User: An aspartate on the TATA-binding protein interacting (TIP20) domain-containing protein from peanut, Arachis hypogaea, meets both an arginine and a lysine of a helical minibinder. How does the rest of this binder sit?

Target: MASTNETENLGESDTVKKLKHVESKLLRCNVPVDELLELLDDLMGLICNGLTVNQLPSEPIQEALVPSMKALISDELLRHTDEDVKISVTSCIAEITRITAPDTPYNNEQMKIEVSKMHSESGDVGTLNGALEELRR

Starting binder: SPERVALIRRAISALEGAVAEAERLVDGVKADPDPSKETVFATRREIKKNMIAGLEILSAINEAARQGSDVAEEKRRILRVVRRLRRADLRVLN

Here is the predicted structure of the unmutated complex.
């Protein structure tokens, strides 16, 4: 019984180390788009692989995510002009919001801003986009 | 309101269809021994867009619940869809 808890802690420590590594690179200024997309992919992989839909993250993992939460809404990323960067940032925010609920670090106004970045392209067609438009009214 | 729940159900059904399409794209990527970077990137882009849509729908579900609507089934459906998206993304990343 005690060994099961130790195994879980080892996996958490590895995830924390990988998060800190990605986050340190993500916090740099003027990261080139290709490198930035790769960092955001790494972050998403850590979020998706290390956490389950029905499982609350442990305190060490929640604490390790704090720099990512702040970086994702930094002025540079919040106002980034590359469309694929916008999509990647918002998808990371979406997953963080889901796993940290109900104590999400982003308020409703910030979430509306992030979702609206996806709508600035306008002219999107498809059943899903139509259904989402109806929900927003 | 019954109208609000109906809109939520329609959005869930639409997302389920979009996720099934994304899963087919992932199947194609995994079946290809040398997929192009552009194809992998486009496939992941669709998964990311669907994750964002899932958050928006979950937010609408939670608001409806706060207003007294019975949305327990809708919540179960959206959580299953999010799980499918996570698995699809992990398959592409691996």
């Amino acid at each position: 019984m005690a060994s099961t808890n130790e195994t879980e802690n080892l996996g958490e420590s590895d995830t924390v180390k990988k998060l800190k590594h990605v986050e340190s690179k993500l916090l740099r200024c003027n990261v080139p788009v290709d490198e930035l997309l790769e960092l955001l992919d790494d972050l998403m992989g850590l979020i998706c692989n290390g956490l389950t839909v029905n499982q609350l993250p442990s305190e060490p993992i929640q604490e390790a995510l704090v720099p990512s939460m702040k970086a994702l809404i930094s002025d540079e990323l919040l106002r980034h002009t590359d469309e694929d960067v916008k999509i990647s940032v918002t998808s990371c925010i979406a997953e963080i919001t889901r796993i940290t609920a109900p104590d999400t670090p982003y308020n409703n106004e910030q979430m509306k801003i992030e979702v609206s970045k996806m709508h600035s392209e306008s002219g999107d067609v498809g059943t899903l986009n139509g259904a989402l438009e109806e929900l927003r009214r | 309101s019954p109208e609000r729940v109906a809109l939520i159900r329609r959005a869930i059904s639409a997302l389920e269809g979009a996720v099934a399409e994304a899963e087919r794209l992932v199947d194609g990527v995994k079946a290809d021994p040398d997929p192009s970077k552009e194809t992998v990137f486009a496939t992941r882009r669709e998964i990311k867009k669907n994750m964002i849509a899932g958050l928006e729908i979950l937010s609408a579900i939670n608001e409806a619940a706060r207003q007294g609507s019975d949305v327990a089934e809708e919540k179960r459906r959206i959580l299953r869809v999010v799980r499918r998206l996570r698995r699809a993304d992990l398959r592409v990343l691996n």

Model: The structures and binding outcomes here are all computed, not measured. That aspartate is target D41, paired with R44 and K48 on binder helix 2. Helix 1 lies along target T127 to L135, and helix 3 reaches target C48, V53 and R98.

User: What happens in the first round, with R4Q?

Model: Binder R4, on helix 1, rests against target L135 and hydrogen-bonds to its backbone. The variant is predicted to bind about as tightly, so the starting design remains the current lead. Glutamine only grazes L135, but binder R86 gains a hydrogen bond to the backbone of target T52, possibly compensating.

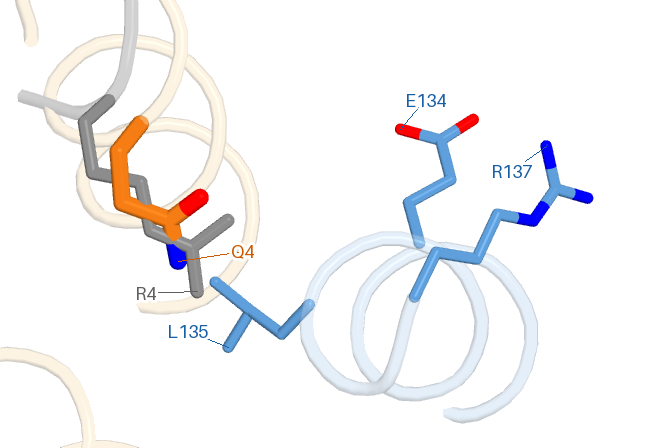
R4Q near target E134, L135 and R137, with the old side chain gray, the new one orange and target residues blue. These views use one predicted model apiece and draw its polar contacts as dashes; only those that persist from model to model count as bonds in the text.

User: And A11M?

Model: Binder A11, on helix 1, lightly brushes target L128, A131 and L135. With methionine, the design is predicted to bind far more weakly. No reliable bound arrangement emerges, perhaps because the longer side chain lacks room.

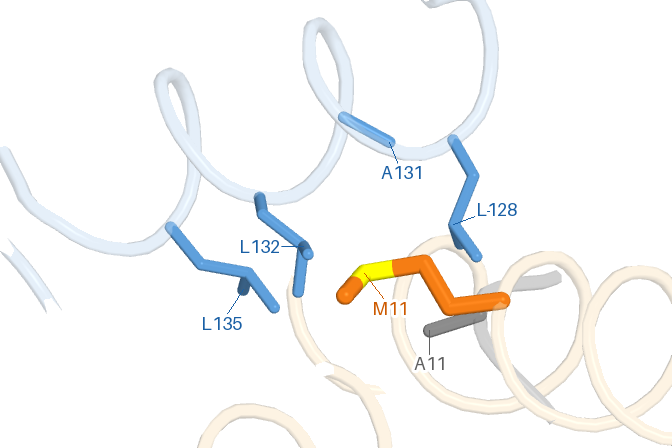
A11M near target L128, A131, L132 and L135.

User: What does L55A do?

Model: Binder L55, on helix 2, lies against target A94, T97 and M111. This variant is predicted to bind more tightly and becomes the current lead. Alanine keeps the A94 contact, while target R98 gains packing from binder L58 and is no longer close to the like-charged binder R86. A smaller side chain may let the helices settle more comfortably.

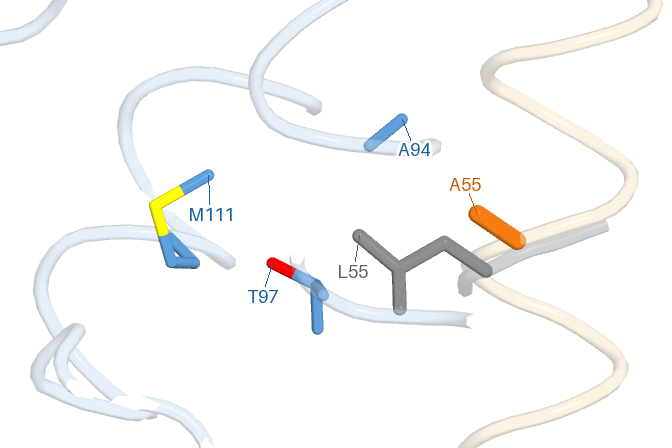
L55A beside target A94, T97 and M111.

User: With L55A carried forward, what about L58K?

Model: Binder L58, on helix 2, leans on target R98. Lysine there is predicted to make binding much weaker, and the binder's placement becomes uncertain. A positive charge probably sits poorly beside that arginine.

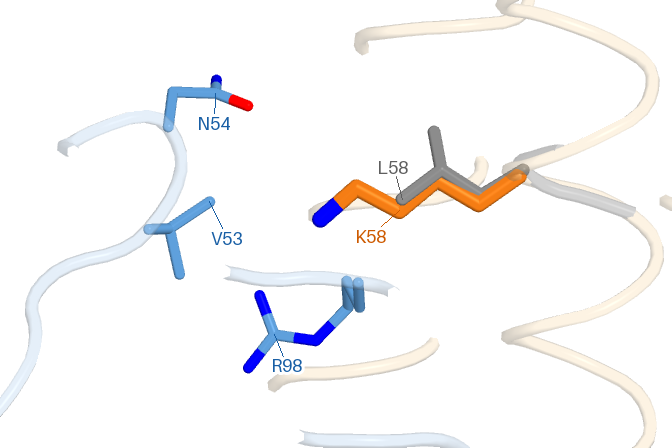
L58K overlaid on the earlier design's pose, near target V53, N54 and R98.

User: How does R86Y fare?

Model: In the current lead, R86 on helix 3 contacts target C48. The tyrosine variant is predicted to bind far more weakly. There is no dependable complex to inspect, though a rigid ring may not fit where flexible arginine does.

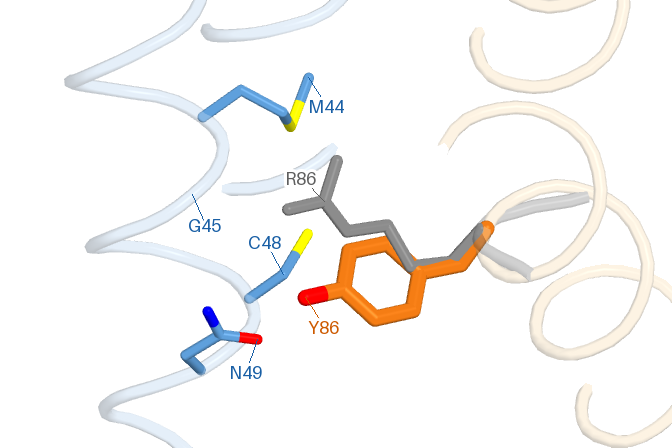
R86Y overlaid on the earlier design's pose, near target M44, G45, C48 and N49.

User: What about A11E?

Model: Binder A11 faces the nonpolar target residues L128, A131 and L135, scarcely touching them. With glutamate, the binder is predicted to bind much more weakly and finds no convincing position. Added bulk could again be responsible, compounded by a charge in oily surroundings.

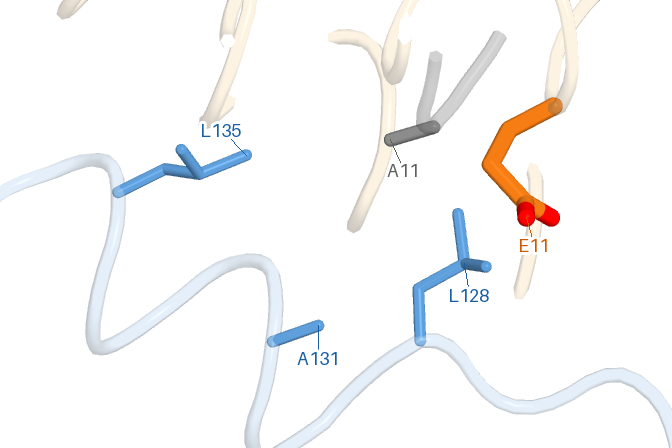
A11E facing target L128, A131 and L135.

User: And the substitution R44H?

Model: Binder R44, on helix 2, forms a salt bridge with target D41. Predicted binding is far weaker with histidine, and the docking is unresolved. Being shorter and mostly uncharged, histidine probably cannot sustain that bridge.

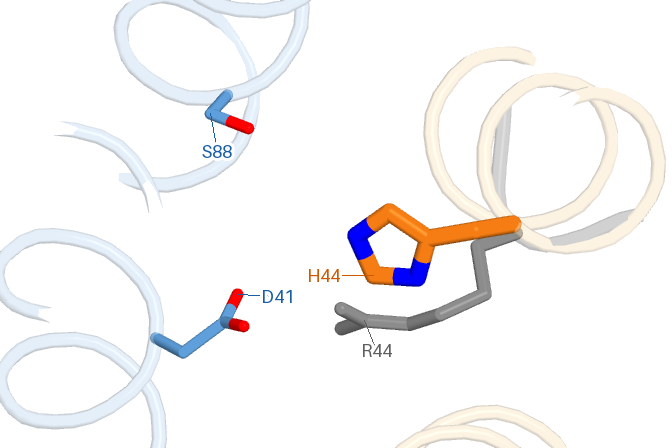
R44H overlaid on the earlier design's pose, near target D41 and S88.

User: What comes of I52G?

Model: Binder I52, midway along helix 2, nestles against target T90, S91 and V115. The glycine variant is predicted to bind more weakly. It only skims target T90, A94 and V115, although binder M51 picks up target S91. Lost packing is a likely cause, and glycine also tends to destabilize helices.

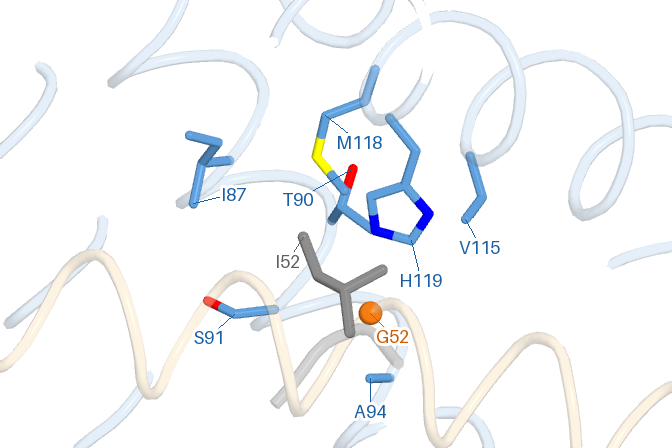
I52G among target I87, T90, S91, A94 and V115.

User: And I52Y at the same position?

Model: Tyrosine replaces the isoleucine lying against target T90, S91 and V115. This design is predicted to bind far more weakly, with no trustworthy bound structure. The ring may be too large for the space.

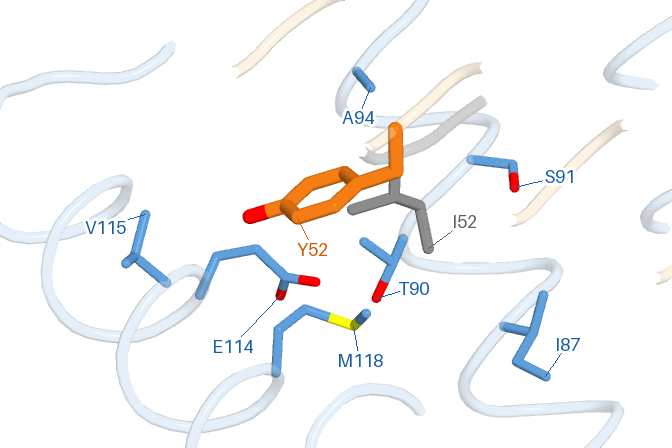
I52Y among target T90, S91, E114, V115 and M118.

User: What does A11M do with L55A present?

Model: Binder A11 still makes only glancing contact with target L128, A131 and L135. The variant is predicted to bind much more weakly than the current lead. Methionine does press against target A131, L132 and L135, but neighbouring contacts rearrange: among other shifts, binder A14 loses target T127 and binder I57 loses target L132. The extra bulk seems to displace existing packing.

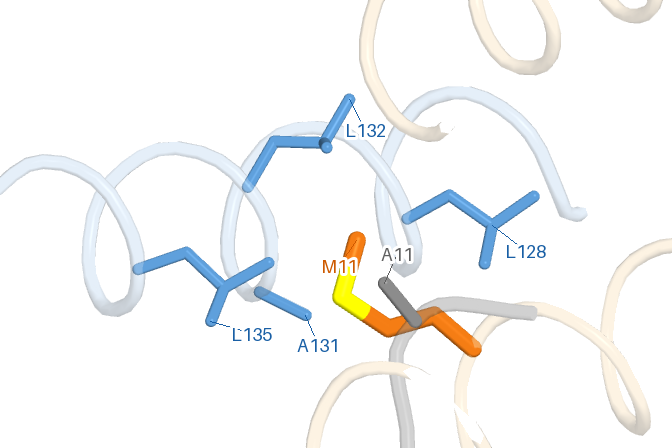
A11M beside target L128, A131, L132 and L135.

User: How about A14Q?

Model: Binder A14, on helix 1, sits against target T127 and L128. Predicted binding is essentially unchanged, so alanine stays. Glutamine contacts target N129 and hydrogen-bonds to the backbone of target G130 and A131. Losses elsewhere may cancel those gains, including the salt bridge from binder R10 to target E134.

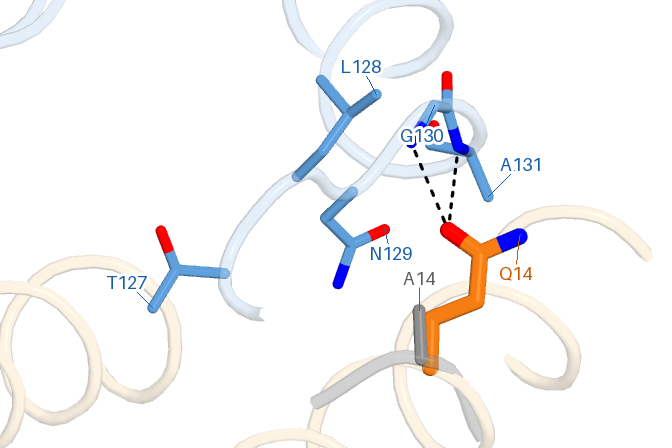
A14Q along target T127, L128, N129, G130 and A131.

User: What happens with I52E?

Model: Binder I52 offers a nonpolar surface to target T90, S91 and V115. With glutamate, the design is predicted to bind far more weakly and cannot be placed reliably. Burying a charge is probably costly. Together with glycine and tyrosine, this suggests a need for a medium-sized hydrophobic side chain.

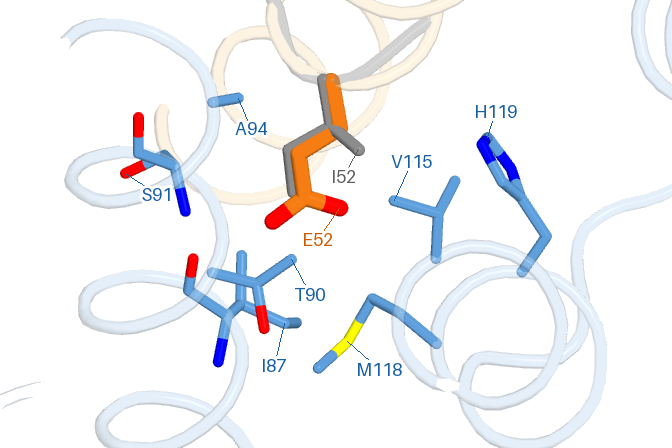
I52E overlaid on the earlier design's pose, near target I87, T90, S91 and V115.

User: And K75E?

Model: Binder K75, on helix 3, has no consistent contact with the target. The variant is predicted to bind about equally well and is not kept. Glutamate finds no lasting partner either, which may explain why reversing the charge matters so little.

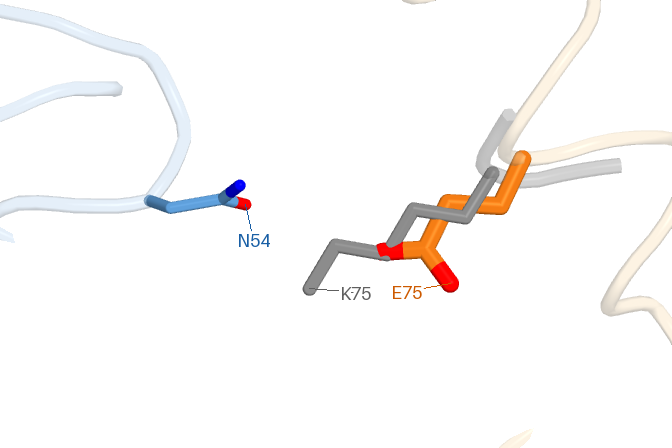
K75E shown with target N54.

User: What does the round with F41R show?

Model: Binder F41, on helix 2, just grazes target D84 in the current lead. With arginine, the design is predicted to bind more tightly, and the substitution is carried forward. It forms salt bridges with target D34 and D84, suggesting that this acidic patch suits a positive charge better than an aromatic ring.

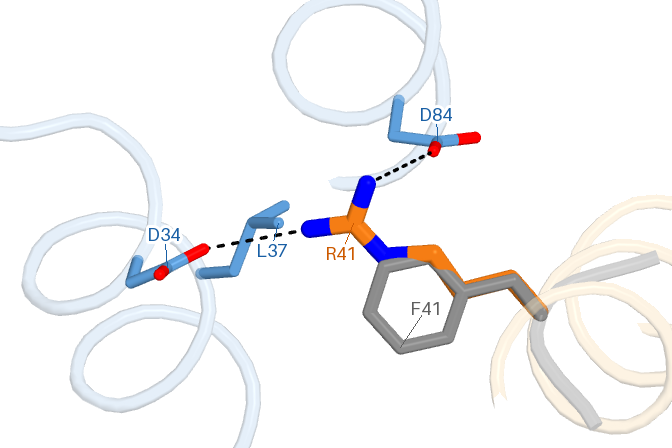
F41R near target D34, L37 and D84.

User: On the L55A/F41R design, what about D89F?

Model: Binder D89, on helix 3, makes no stable target contact. The phenylalanine variant is predicted to bind more tightly and becomes the current lead. Its ring covers target D41, M44 and G45, while binder R44 gains a salt bridge to target E38 and binder M51 meets target M44. The ring probably fills space over the glycine, and removing a negative charge near target D41 may also help.

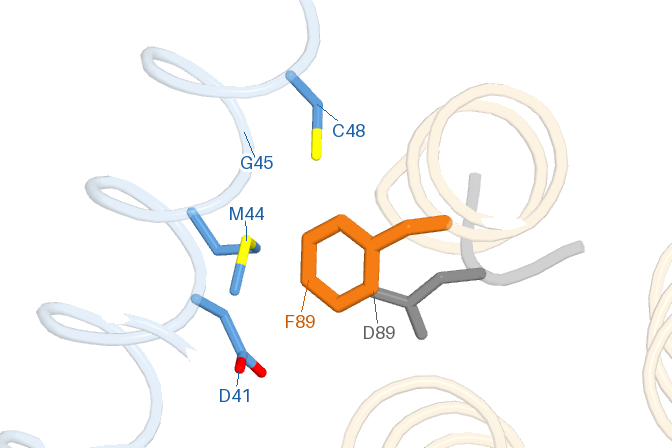
D89F beside target D41, M44, G45 and C48.

User: How does L79M compare?

Model: Binder L79, on helix 3, touches target V53. Predicted binding holds level, so leucine is retained. Methionine lies against target R98 instead, apparently an even exchange.

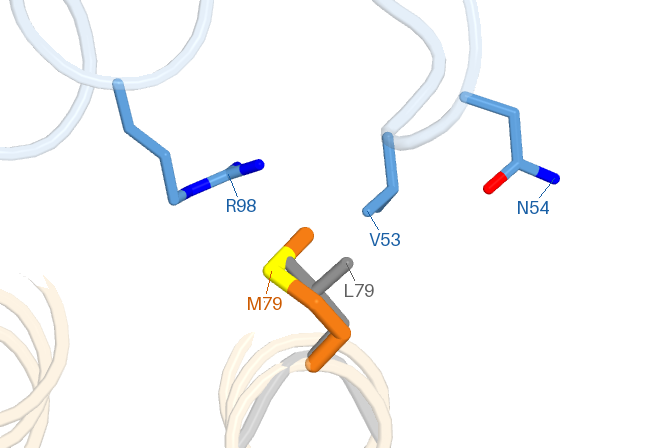
L79M near target V53, N54 and R98.

User: And A60Y?

Model: Binder A60, on helix 2, rests on target L135. The variant is predicted to bind about as tightly, leaving the current lead in place. Tyrosine keeps L135 and also reaches target R136; the contacts do not explain why this brings no gain.

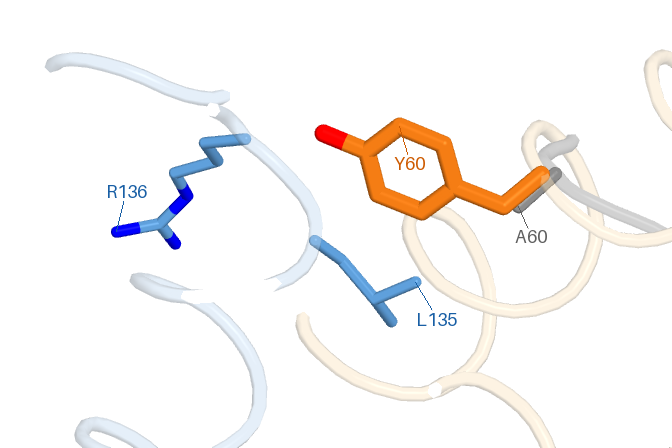
A60Y beside target L135 and R136.

User: Which design is best overall?

Model: The one carrying L55A/F41R/D89F, which is predicted to bind far more tightly than the start and has a confidently modelled interface.

Its sequence: SPERVALIRRAISALEGAVAEAERLVDGVKADPDPSKETVRATRREIKKNMIAGAEILSAINEAARQGSDVAEEKRRILRVVRRLRRAFLRVLN

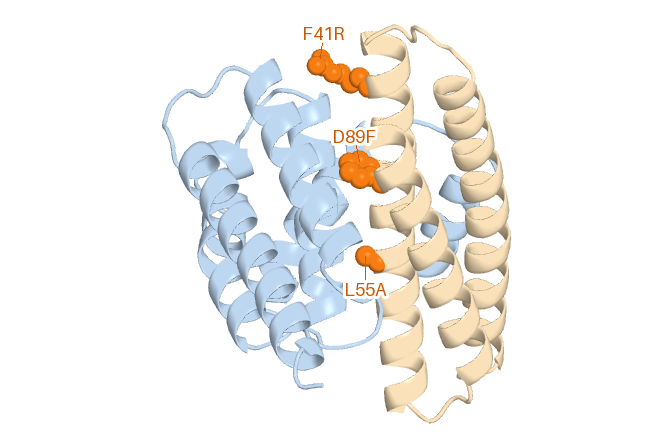
The whole final complex, with the target pale blue, the binder pale orange and the L55A/F41R/D89F side chains as orange spheres.

User: What does this target want from a binder?

Model: The predictions favor long, positive side chains on helix 2 facing the target's acidic patch. In the final model, binder R41 pairs with target D34, binder R44 with target E38 and D41, binder R45 with target D84, and binder K48 with target D41. The case for R45 and K48 rests on contacts alone, since neither is varied.

They also favor nonpolar side chains sized to their sites: isoleucine at binder position 52 against target T90 and S91, alanine at 55 against target A94, leucine at 58 beside target R98, and phenylalanine at 89 over target M44 and G45. Binder position 11 fares best kept small, and 86 kept as arginine.

On the binder, the predictions disfavor bulk or negative charge at 11, histidine at 44, glycine, tyrosine or glutamate at 52, lysine at 58 and tyrosine at 86. The substitutions tried at 4, 14, 60, 75 and 79 make little difference, so a new contact alone is no assurance of tighter predicted binding.